# Fitting a minibinder to a receiver domain

How can a small helical protein cover a greasy surface bordered by charges? Nonpolar side chains favor burial, whereas charged ones pay a price for leaving water. This was the problem posed by a response regulator receiver domain-containing protein from Solirubrobacter.

Target sequence: MPELPSALVVDDDPVSLMLLSAWATGAGLKPATATDGLQAHRILLSGLKPAVIVTDIEMPKLDGHALIKRVRENVALSTIPVIVVSSQPPEDEHEADHWFGKGDSARVTSVLRAVAAAAG

Starting binder, 71 residues: SPLELLREIYEAWKRENGRPRIKDPERAERLLRELYRSAPAAFAAAIEVLLEQMDEESRRILRRIRDRILA

Here is the predicted structure of the unmutated complex.
């Protein structure tokens, strides 16, 4: 039986983490969770190859901008789609593939479903 | 089921991070209102799991949030 593709969900707020994890599961992805960018980066370095990274920006230790930079700088990880879900507006030179607000659940879910379908 | 999945996520989370707590009650309420609006069944499951998994102070905050959302 094939394994579901993974989503790495990164948010330091446990309520938000639960929300995003529930939506990833509903889209056909298996969530792996991290509470800050440093933990997320360690998971990626341990060998997880997620179909998508969903991350907040404002997080302790390593924020979402720094996480995305490390992902893009690592050849093995650099093409993984990154979705930012944040209350902050997008910056002109961000490296995320999508940037949504926390109230944008339908659009986030739609992108997650498309990623899950492409990975399968 | 969404309930079982959310339990599994938080059990794994607790092993690595300890019991979750609400750091910002106003933010927590906005997020839970969004979940209620977009997926009421998932909201019910999320409330149940959060009440199981969170510390005592967060549970008190969560009950008040739930009551306000459902009023």
């Amino acid at each position: 039986m094939p394994e579901l593709p993974s989503a790495l969900v990164v948010d330091d707020d446990p309520v938000s983490l639960m929300l995003l994890s529930a939506w990833a599961t509903g889209a056909g992805l298996k969530p792996a969770t991290a509470t800050d960018g440093l933990q997320a980066h360690r998971i990626l370095l341990s060998g997880l190859k997620p179909a998508v990274i969903v991350t907040d920006i404002e997080m302790p230790k390593l924020d979402g901008h720094a996480l995305i930079k490390r992902v893009r700088e690592n050849v093995a990880l650099s093409t993984i789609p990154v979705i930012v879900v944040s209350s902050q507006p997008p910056e002109d030179e961000h490296e995320a593939d999508h940037w949504f607000g926390k109230g944008d659940s339908a659009r986030v879910t739609s992108v997650l479903r498309a990623v899950a379908a492409a990975a399968g | 089921s969404p309930l079982e999945l959310l339990r599994e996520i938080y059990e794994a989370w607790k092993r690595e991070n300890g019991r979750p707590r609400i750091k910002d009650p106003e933010r927590a309420e906005r997020l839970l209102r969004e979940l209620y609006r977009s997926a009421p069944a998932a909201f019910a499951a999320a409330i149940e799991v959060l009440l199981e998994q969170m510390d005592e102070e967060s549970r008190r905050i969560l009950r008040r949030i739930r009551d306000r959302i459902l009023a």

All structures and binding outcomes here were computed, and none came from an assay. A script chose the substitutions, and each mutant was compared with the parent sequence, meaning the best design up to that point. Substitutions were carried forward only when a mutant outranked its parent.

## 1. E16Y+L32D+L50I

In the starting binder, Leu32 on helix 2 rested against target Val15, and Leu50 on helix 3 against target Met18. Glu16 on helix 1 had no steady partner. The predicted binding verdict: greatly worsened.

No reliable bound arrangement emerged. Placing aspartate's charge beside a valine was a plausible cause, although the three substitutions were not separated.

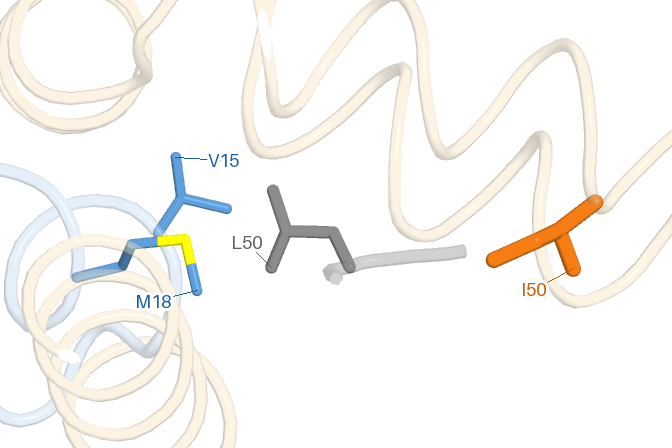
L50I overlaid on the parent pose, with the old side chain gray, the new one orange, and target Val15 and Met18 blue. These views use one predicted model apiece and draw its polar contacts as dashes; a bond that most other predictions lack is treated as absent in the text.

## 2. L5V

Binder Leu5, on helix 1, only grazed target Thr25. The takeaway for L5V was that predicted binding deteriorated.

The mutant could not be placed with confidence. So faint a contact explained little, but valine's lower preference for helices may have mattered.

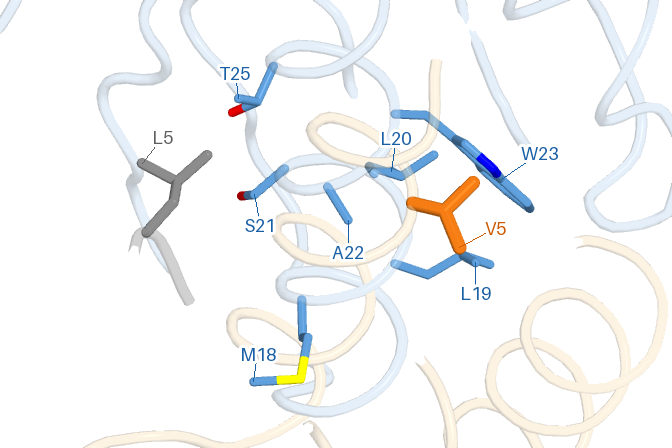
L5V overlaid on the parent pose, near target Met18, Ala22 and Thr25.

## 3. L50W

Tryptophan replaced the helix 3 leucine that lay against target Met18. The model returned impaired binding to the target.

No trustworthy complex was obtained. Both residues are hydrophobic, so the larger, rigid ring probably fitted the available space poorly.

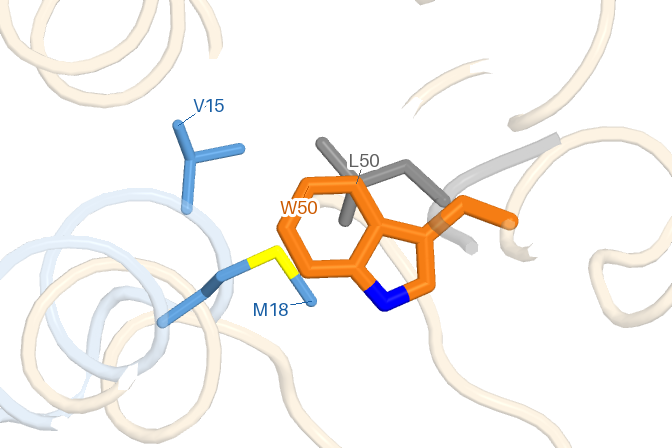
L50W overlaid on the parent pose, beside target Val15 and Met18.

## 4. K23R

Lys23, in the loop after binder helix 1, brushed target Asp12. For K23R, the computed verdict was weaker binding.

The binder's placement became uncertain. Arginine preserved the positive charge, and the parent's marginal contact did not explain the loss.

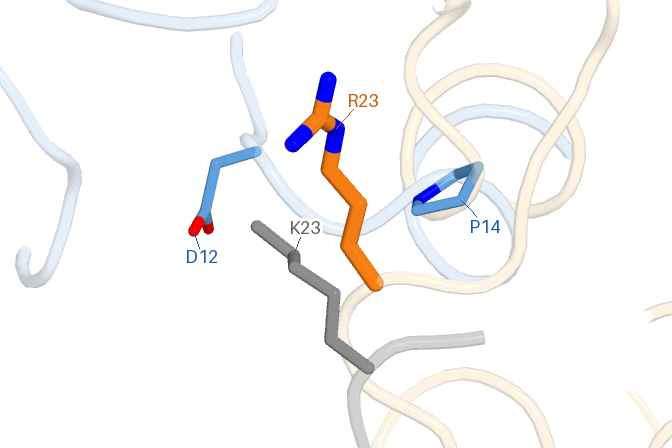
K23R overlaid on the parent pose, near target Asp12 and Pro14.

## 5. Y10R

Tyr10 on binder helix 1 lay against target Pro14 and Met18 and hydrogen-bonded to the Pro14 backbone. With arginine there, binding was predicted to deteriorate.

New contacts could not be assigned reliably. A flexible, charged side chain was probably a poor replacement for a ring that both covered nonpolar surface and positioned a hydroxyl group.

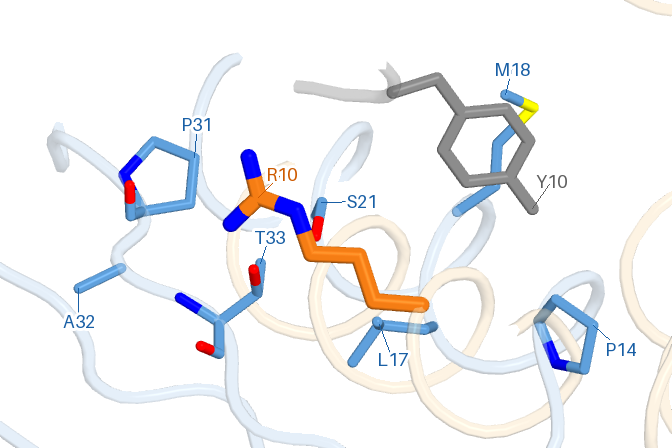
Y10R overlaid on the parent pose, among target Pro14, Leu17 and Met18.

## 6. A12R+K23D+R27Q

Binder Ala12 had no steady contact, and Lys23 skimmed target Asp12. Arg27 on helix 2 touched target Asp13 while sitting near the like charge of target Lys102. Model output indicated impaired binding.

No convincing pose resulted. Glutamine removed one possible repulsion, but aspartate may have introduced another with target Asp12; the individual effects remained unknown.

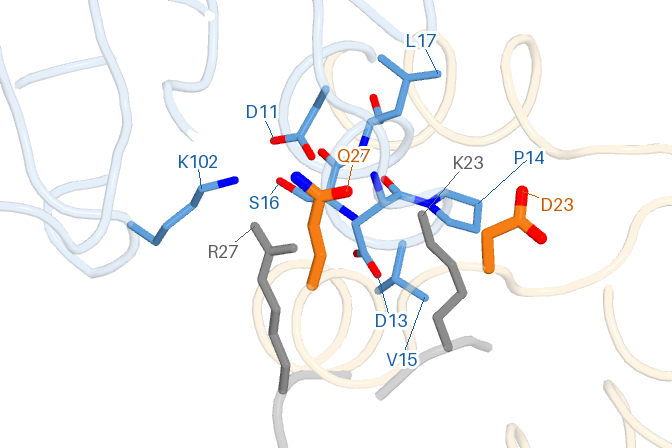
R27Q and K23D overlaid on the parent pose, near target Asp11, Asp13 and Lys102.

## 7. R27W

Here binder Arg27, beside target Asp13 and Lys102, was changed alone. The predicted binding verdict: greatly improved. R27W entered the parent sequence.

Trp27 settled against target Ser87 and Lys102, while binder Trp13 gained contact with target Pro14. The substitution probably relieved repulsion between positive charges and gave lysine's long side chain a broad aromatic face to rest on.

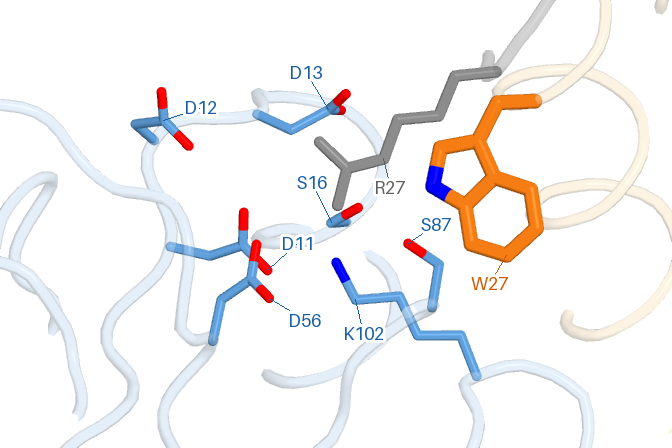
R27W with target Asp13, Ser87 and Lys102.

## 8. L35V

Leu35 on binder helix 2 met target Leu19. The takeaway for L35V was a steep fall in predicted binding.

The complex was no longer well defined. Valine, shorter and branched nearer the backbone, may have failed to reach across to the target leucine.

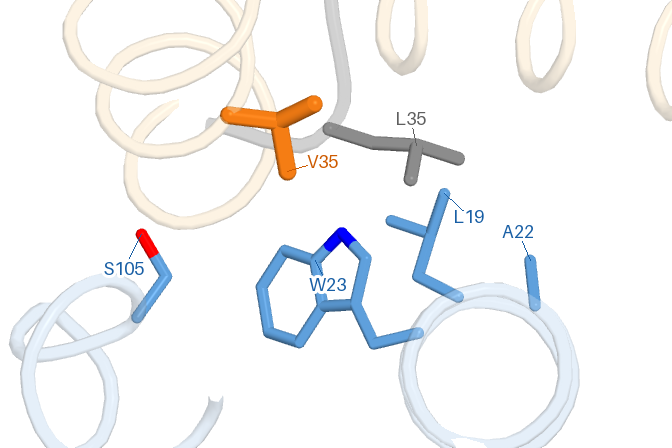
L35V with target Leu19, Ala22 and Trp23.

## 9. W13G

Trp13 on binder helix 1 spread across target Asp12, Pro14, Leu17 and Thr35. The model reported severely impaired binding.

It found no dependable pose. Glycine removed the entire side chain, probably sacrificing a broad contact surface and loosening the helix as well.

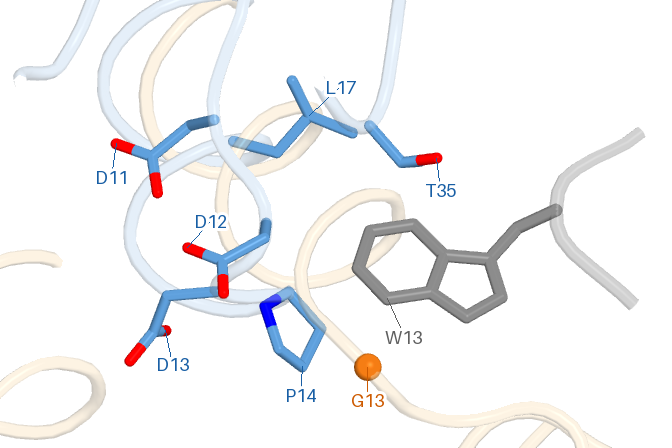
W13G overlaid on the parent pose, facing target Asp12, Pro14, Leu17 and Thr35.

## 10. A28K

The small Ala28 on binder helix 2 sat against target Val15. The computed verdict for A28K was that binding worsened.

Lys28 formed a salt bridge with target Asp13 and touched Val15 and Ser16, but the binder shifted. Some contacts appeared elsewhere, while binder Trp13, Pro20 and Leu31 lost target Leu17, Pro14 and Val15, respectively. The new ion pair apparently did not repay the disturbed packing.

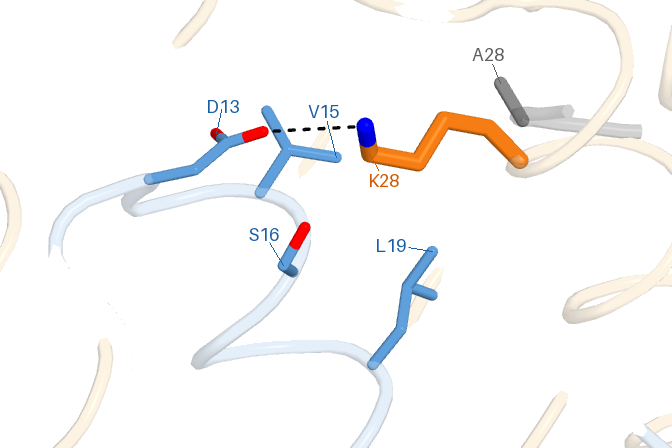
A28K with target Asp13, Val15 and Ser16, the parent binder overlaid on the new pose.

## 11. L3K+K23A+W27R

Binder Leu3, on helix 1, had no regular partner. Lys23 now made a salt bridge and a backbone hydrogen bond with target Asp12, and Trp27 covered target Ser87 and Lys102. In the prediction, binding deteriorated sharply.

The binder's position was unresolved. Undoing R27W was a likely contributor, perhaps compounded by alanine's inability to make the lysine's polar bonds.

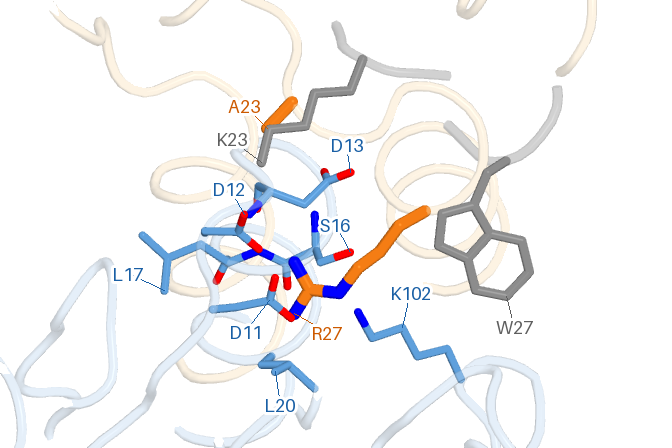
W27R and K23A overlaid on the parent pose, near target Asp12, Asp13 and Lys102.

## 12. N17G

Asn17, late in binder helix 1, scarcely reached target Thr35. Model output for N17G showed heavily impaired binding.

No credible complex emerged. The light contact hardly accounted for so large a loss; glycine may have frayed the helix that carried binder Trp13.

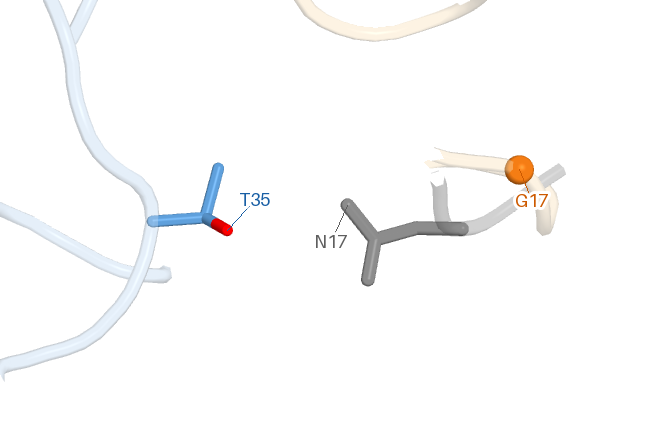
N17G beside target Thr35.

## 13. P20V+W27E+E34H

Binder loop residue Pro20 touched target Pro14, and Trp27 met target Ser87 and Lys102. Glu34 on helix 2 lay against target Trp23, Gly103 and Ser105, hydrogen-bonding to the serine. The predicted binding verdict: much worse.

The mutant had no clear placement. Losing the aromatic ring, the loop's rigidity or glutamate's hydrogen bonds could each have contributed. An opposite charge for target Lys102 did not rescue the combination.

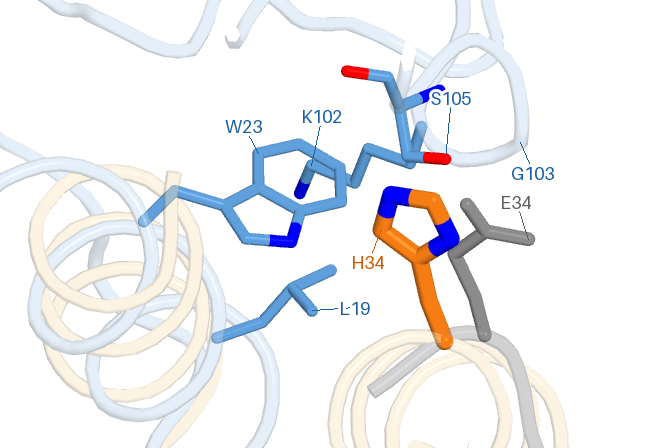
E34H overlaid on the parent pose, near target Trp23, Gly103 and Ser105.

## 14. N17R

Arginine replaced binder Asn17, which lay just within reach of target Thr35. The takeaway was a large gain in predicted binding, and N17R joined R27W in the parent sequence.

Arg17 pressed against target Thr35. Binder Glu34 and Ser38 picked up target Leu19 and Trp23, respectively, although Ala28 left target Val15. Arginine is longer and more helix-friendly than asparagine or glycine, which could explain both results at this position.

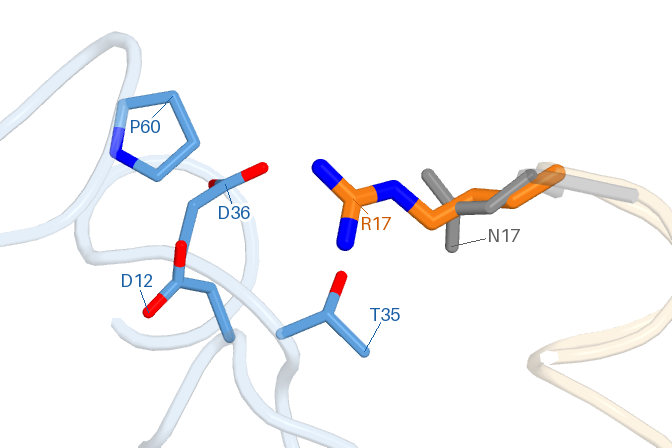
N17R with target Asp12, Thr35 and Asp36.

## 15. L32Y

Leu32 on binder helix 2 leaned on target Val15. The model returned strongly impaired binding for L32Y.

Tyr32 still touched that valine, but binder Arg37 lost its hydrogen bond to target Ser105, and Ser38 parted from target Trp23. The bulkier ring may have levered the far end of helix 2 away.

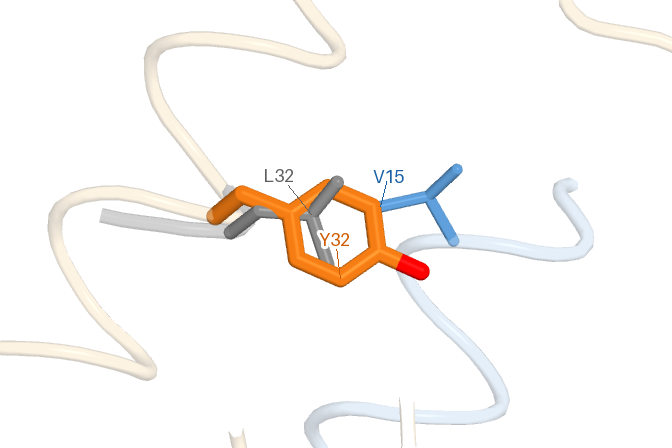
L32Y beside target Val15.

## 16. L6V+I9T+L35Y

On binder helix 1, Leu6 touched target Met18, and Ile9 touched target Leu17 and Thr33. Binder Leu35 met target Leu19. The computed verdict was far weaker binding.

Val6 and Tyr35 kept those partners, and Thr9 hydrogen-bonded to target Thr33. The pose shifted, however, adding contacts along helix 1 but separating binder Trp13, Leu31 and Glu34 from target Pro14, Lys102 and Leu19, respectively. Shrinking side chains on one helix while enlarging one on another may have tilted the binder.

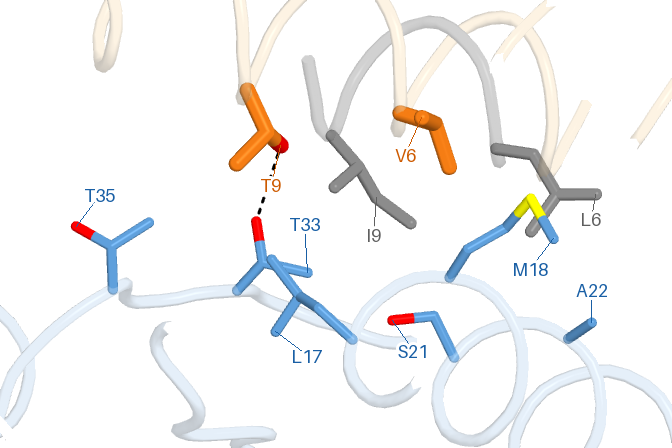
I9T and L6V with target Leu17, Met18 and Thr33.

## 17. L6F+A12R+A39M

Binder Leu6 rested on target Met18, while Ala12 on helix 1 and Ala39 in the loop after helix 2 had no lasting contacts. The takeaway was improved predicted binding, and all three substitutions were kept.

Phe6 spanned target Met18, Ser21 and Ala22; Arg12 hydrogen-bonded to the backbone of target Thr33; and Met39 reached target Ala22, Trp23 and Gly26. Binder Leu5 also gained target Pro31. Wider coverage probably helped, though no single substitution could be credited.

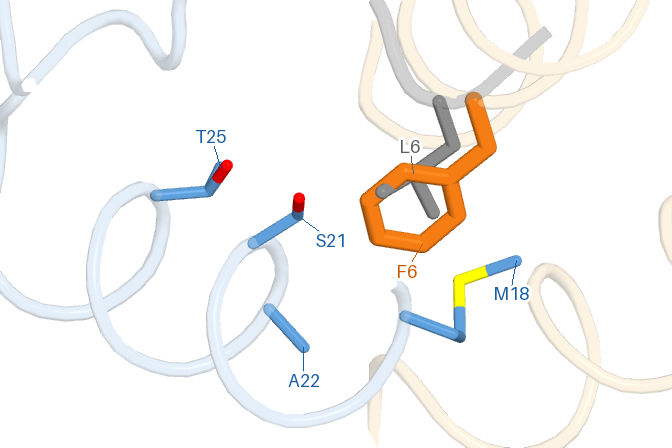
L6F with target Met18, Ser21 and Ala22.

## 18. I9L+W13F+W27R

Binder Ile9 touched target Thr33; Trp13 covered target Asp13, Pro14, Leu17 and Thr35; and Trp27 met target Ser87 and Lys102. Model output showed greatly impaired binding.

Leu9 added target Leu17 and Met18, whereas Phe13 traded Leu17 for Asp12. Arg27 formed a salt bridge with target Asp13 but again approached Lys102. Binder Phe6 lost target Ser21 and Ala22, and Tyr10 lost its hydrogen bond to target Pro14. Renewed repulsion and reduced aromatic surface were plausible joint causes.

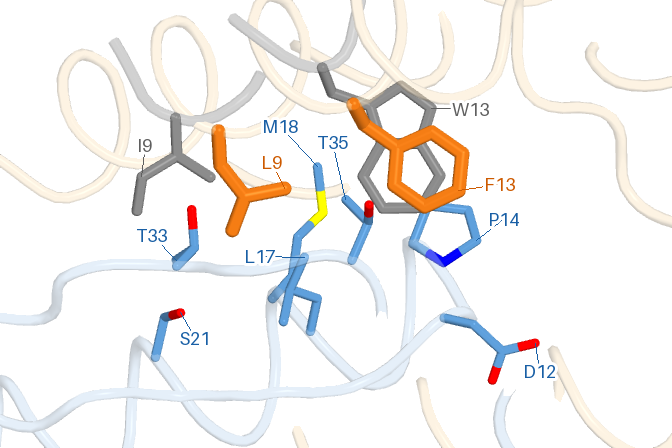
W13F and I9L with target Pro14, Leu17, Met18 and Thr33.

## 19. L50M

Methionine replaced binder Leu50, on helix 3 opposite target Met18. The predicted binding verdict: worsened.

Met50 touched both target Val15 and Met18. Despite other gains along helix 1, binder Tyr10 lost its hydrogen bond to the target Met18 backbone, Phe6 lost target Ser21, and Glu34 lost target Leu19. As with L50W, leucine's shape seemed to suit the site better than extra reach.

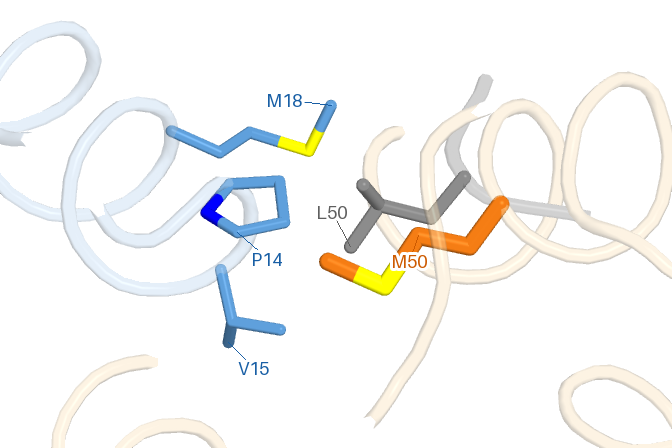
L50M with target Pro14, Val15 and Met18.

## What this target wanted from a binder

The best design was mutant 17, carrying L6F+A12R+N17R+R27W+A39M. It had a confidently modelled interface and was predicted to bind far better than the start.

Final sequence: SPLELFREIYERWKRERGRPRIKDPEWAERLLRELYRSMPAAFAAAIEVLLEQMDEESRRILRRIRDRILA

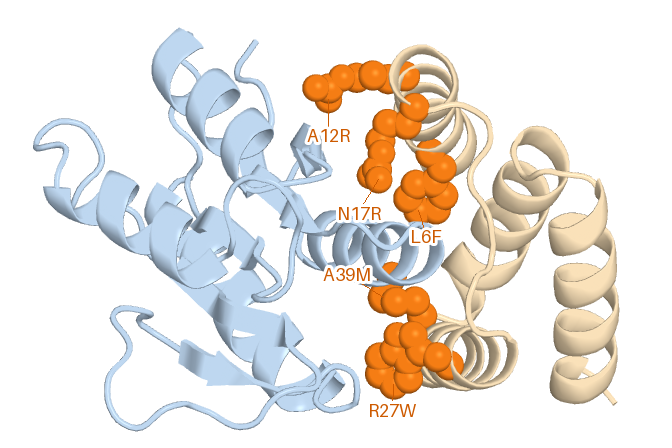
The final complex, with the target pale blue, the binder pale orange and the substituted side chains as orange spheres.

The predictions favored aromatic cover over the target helix running from Pro14 to Ala22. Binder Tyr10 combined packing with backbone hydrogen bonds, Trp13 supplied breadth, and Phe6 extended the surface. Leucines at binder positions 32, 35 and 50 suited target Val15, Leu19 and Met18, and every mutant that replaced one ranked lower.

Around that core, the clearest predicted gains came from a neutral aromatic side chain at binder position 27, beside target Lys102, and a long, helix-friendly arginine at 17, beside target Thr35. Binder Glu34 and Arg37 provided hydrogen bonds to target Ser105. Binder Phe6, Arg12 and Met39 were supported only as a group.

The predictions disfavored glycine at binder positions 13 and 17, valine at 5 and 35, extra bulk at 32 and 50, and positive side chains at 10, 27 and 28. They also preferred lysine to arginine at 23. Above all, they favored widening the interface while preserving its packing, since new salt bridges and hydrogen bonds did not rescue mutants that disturbed it.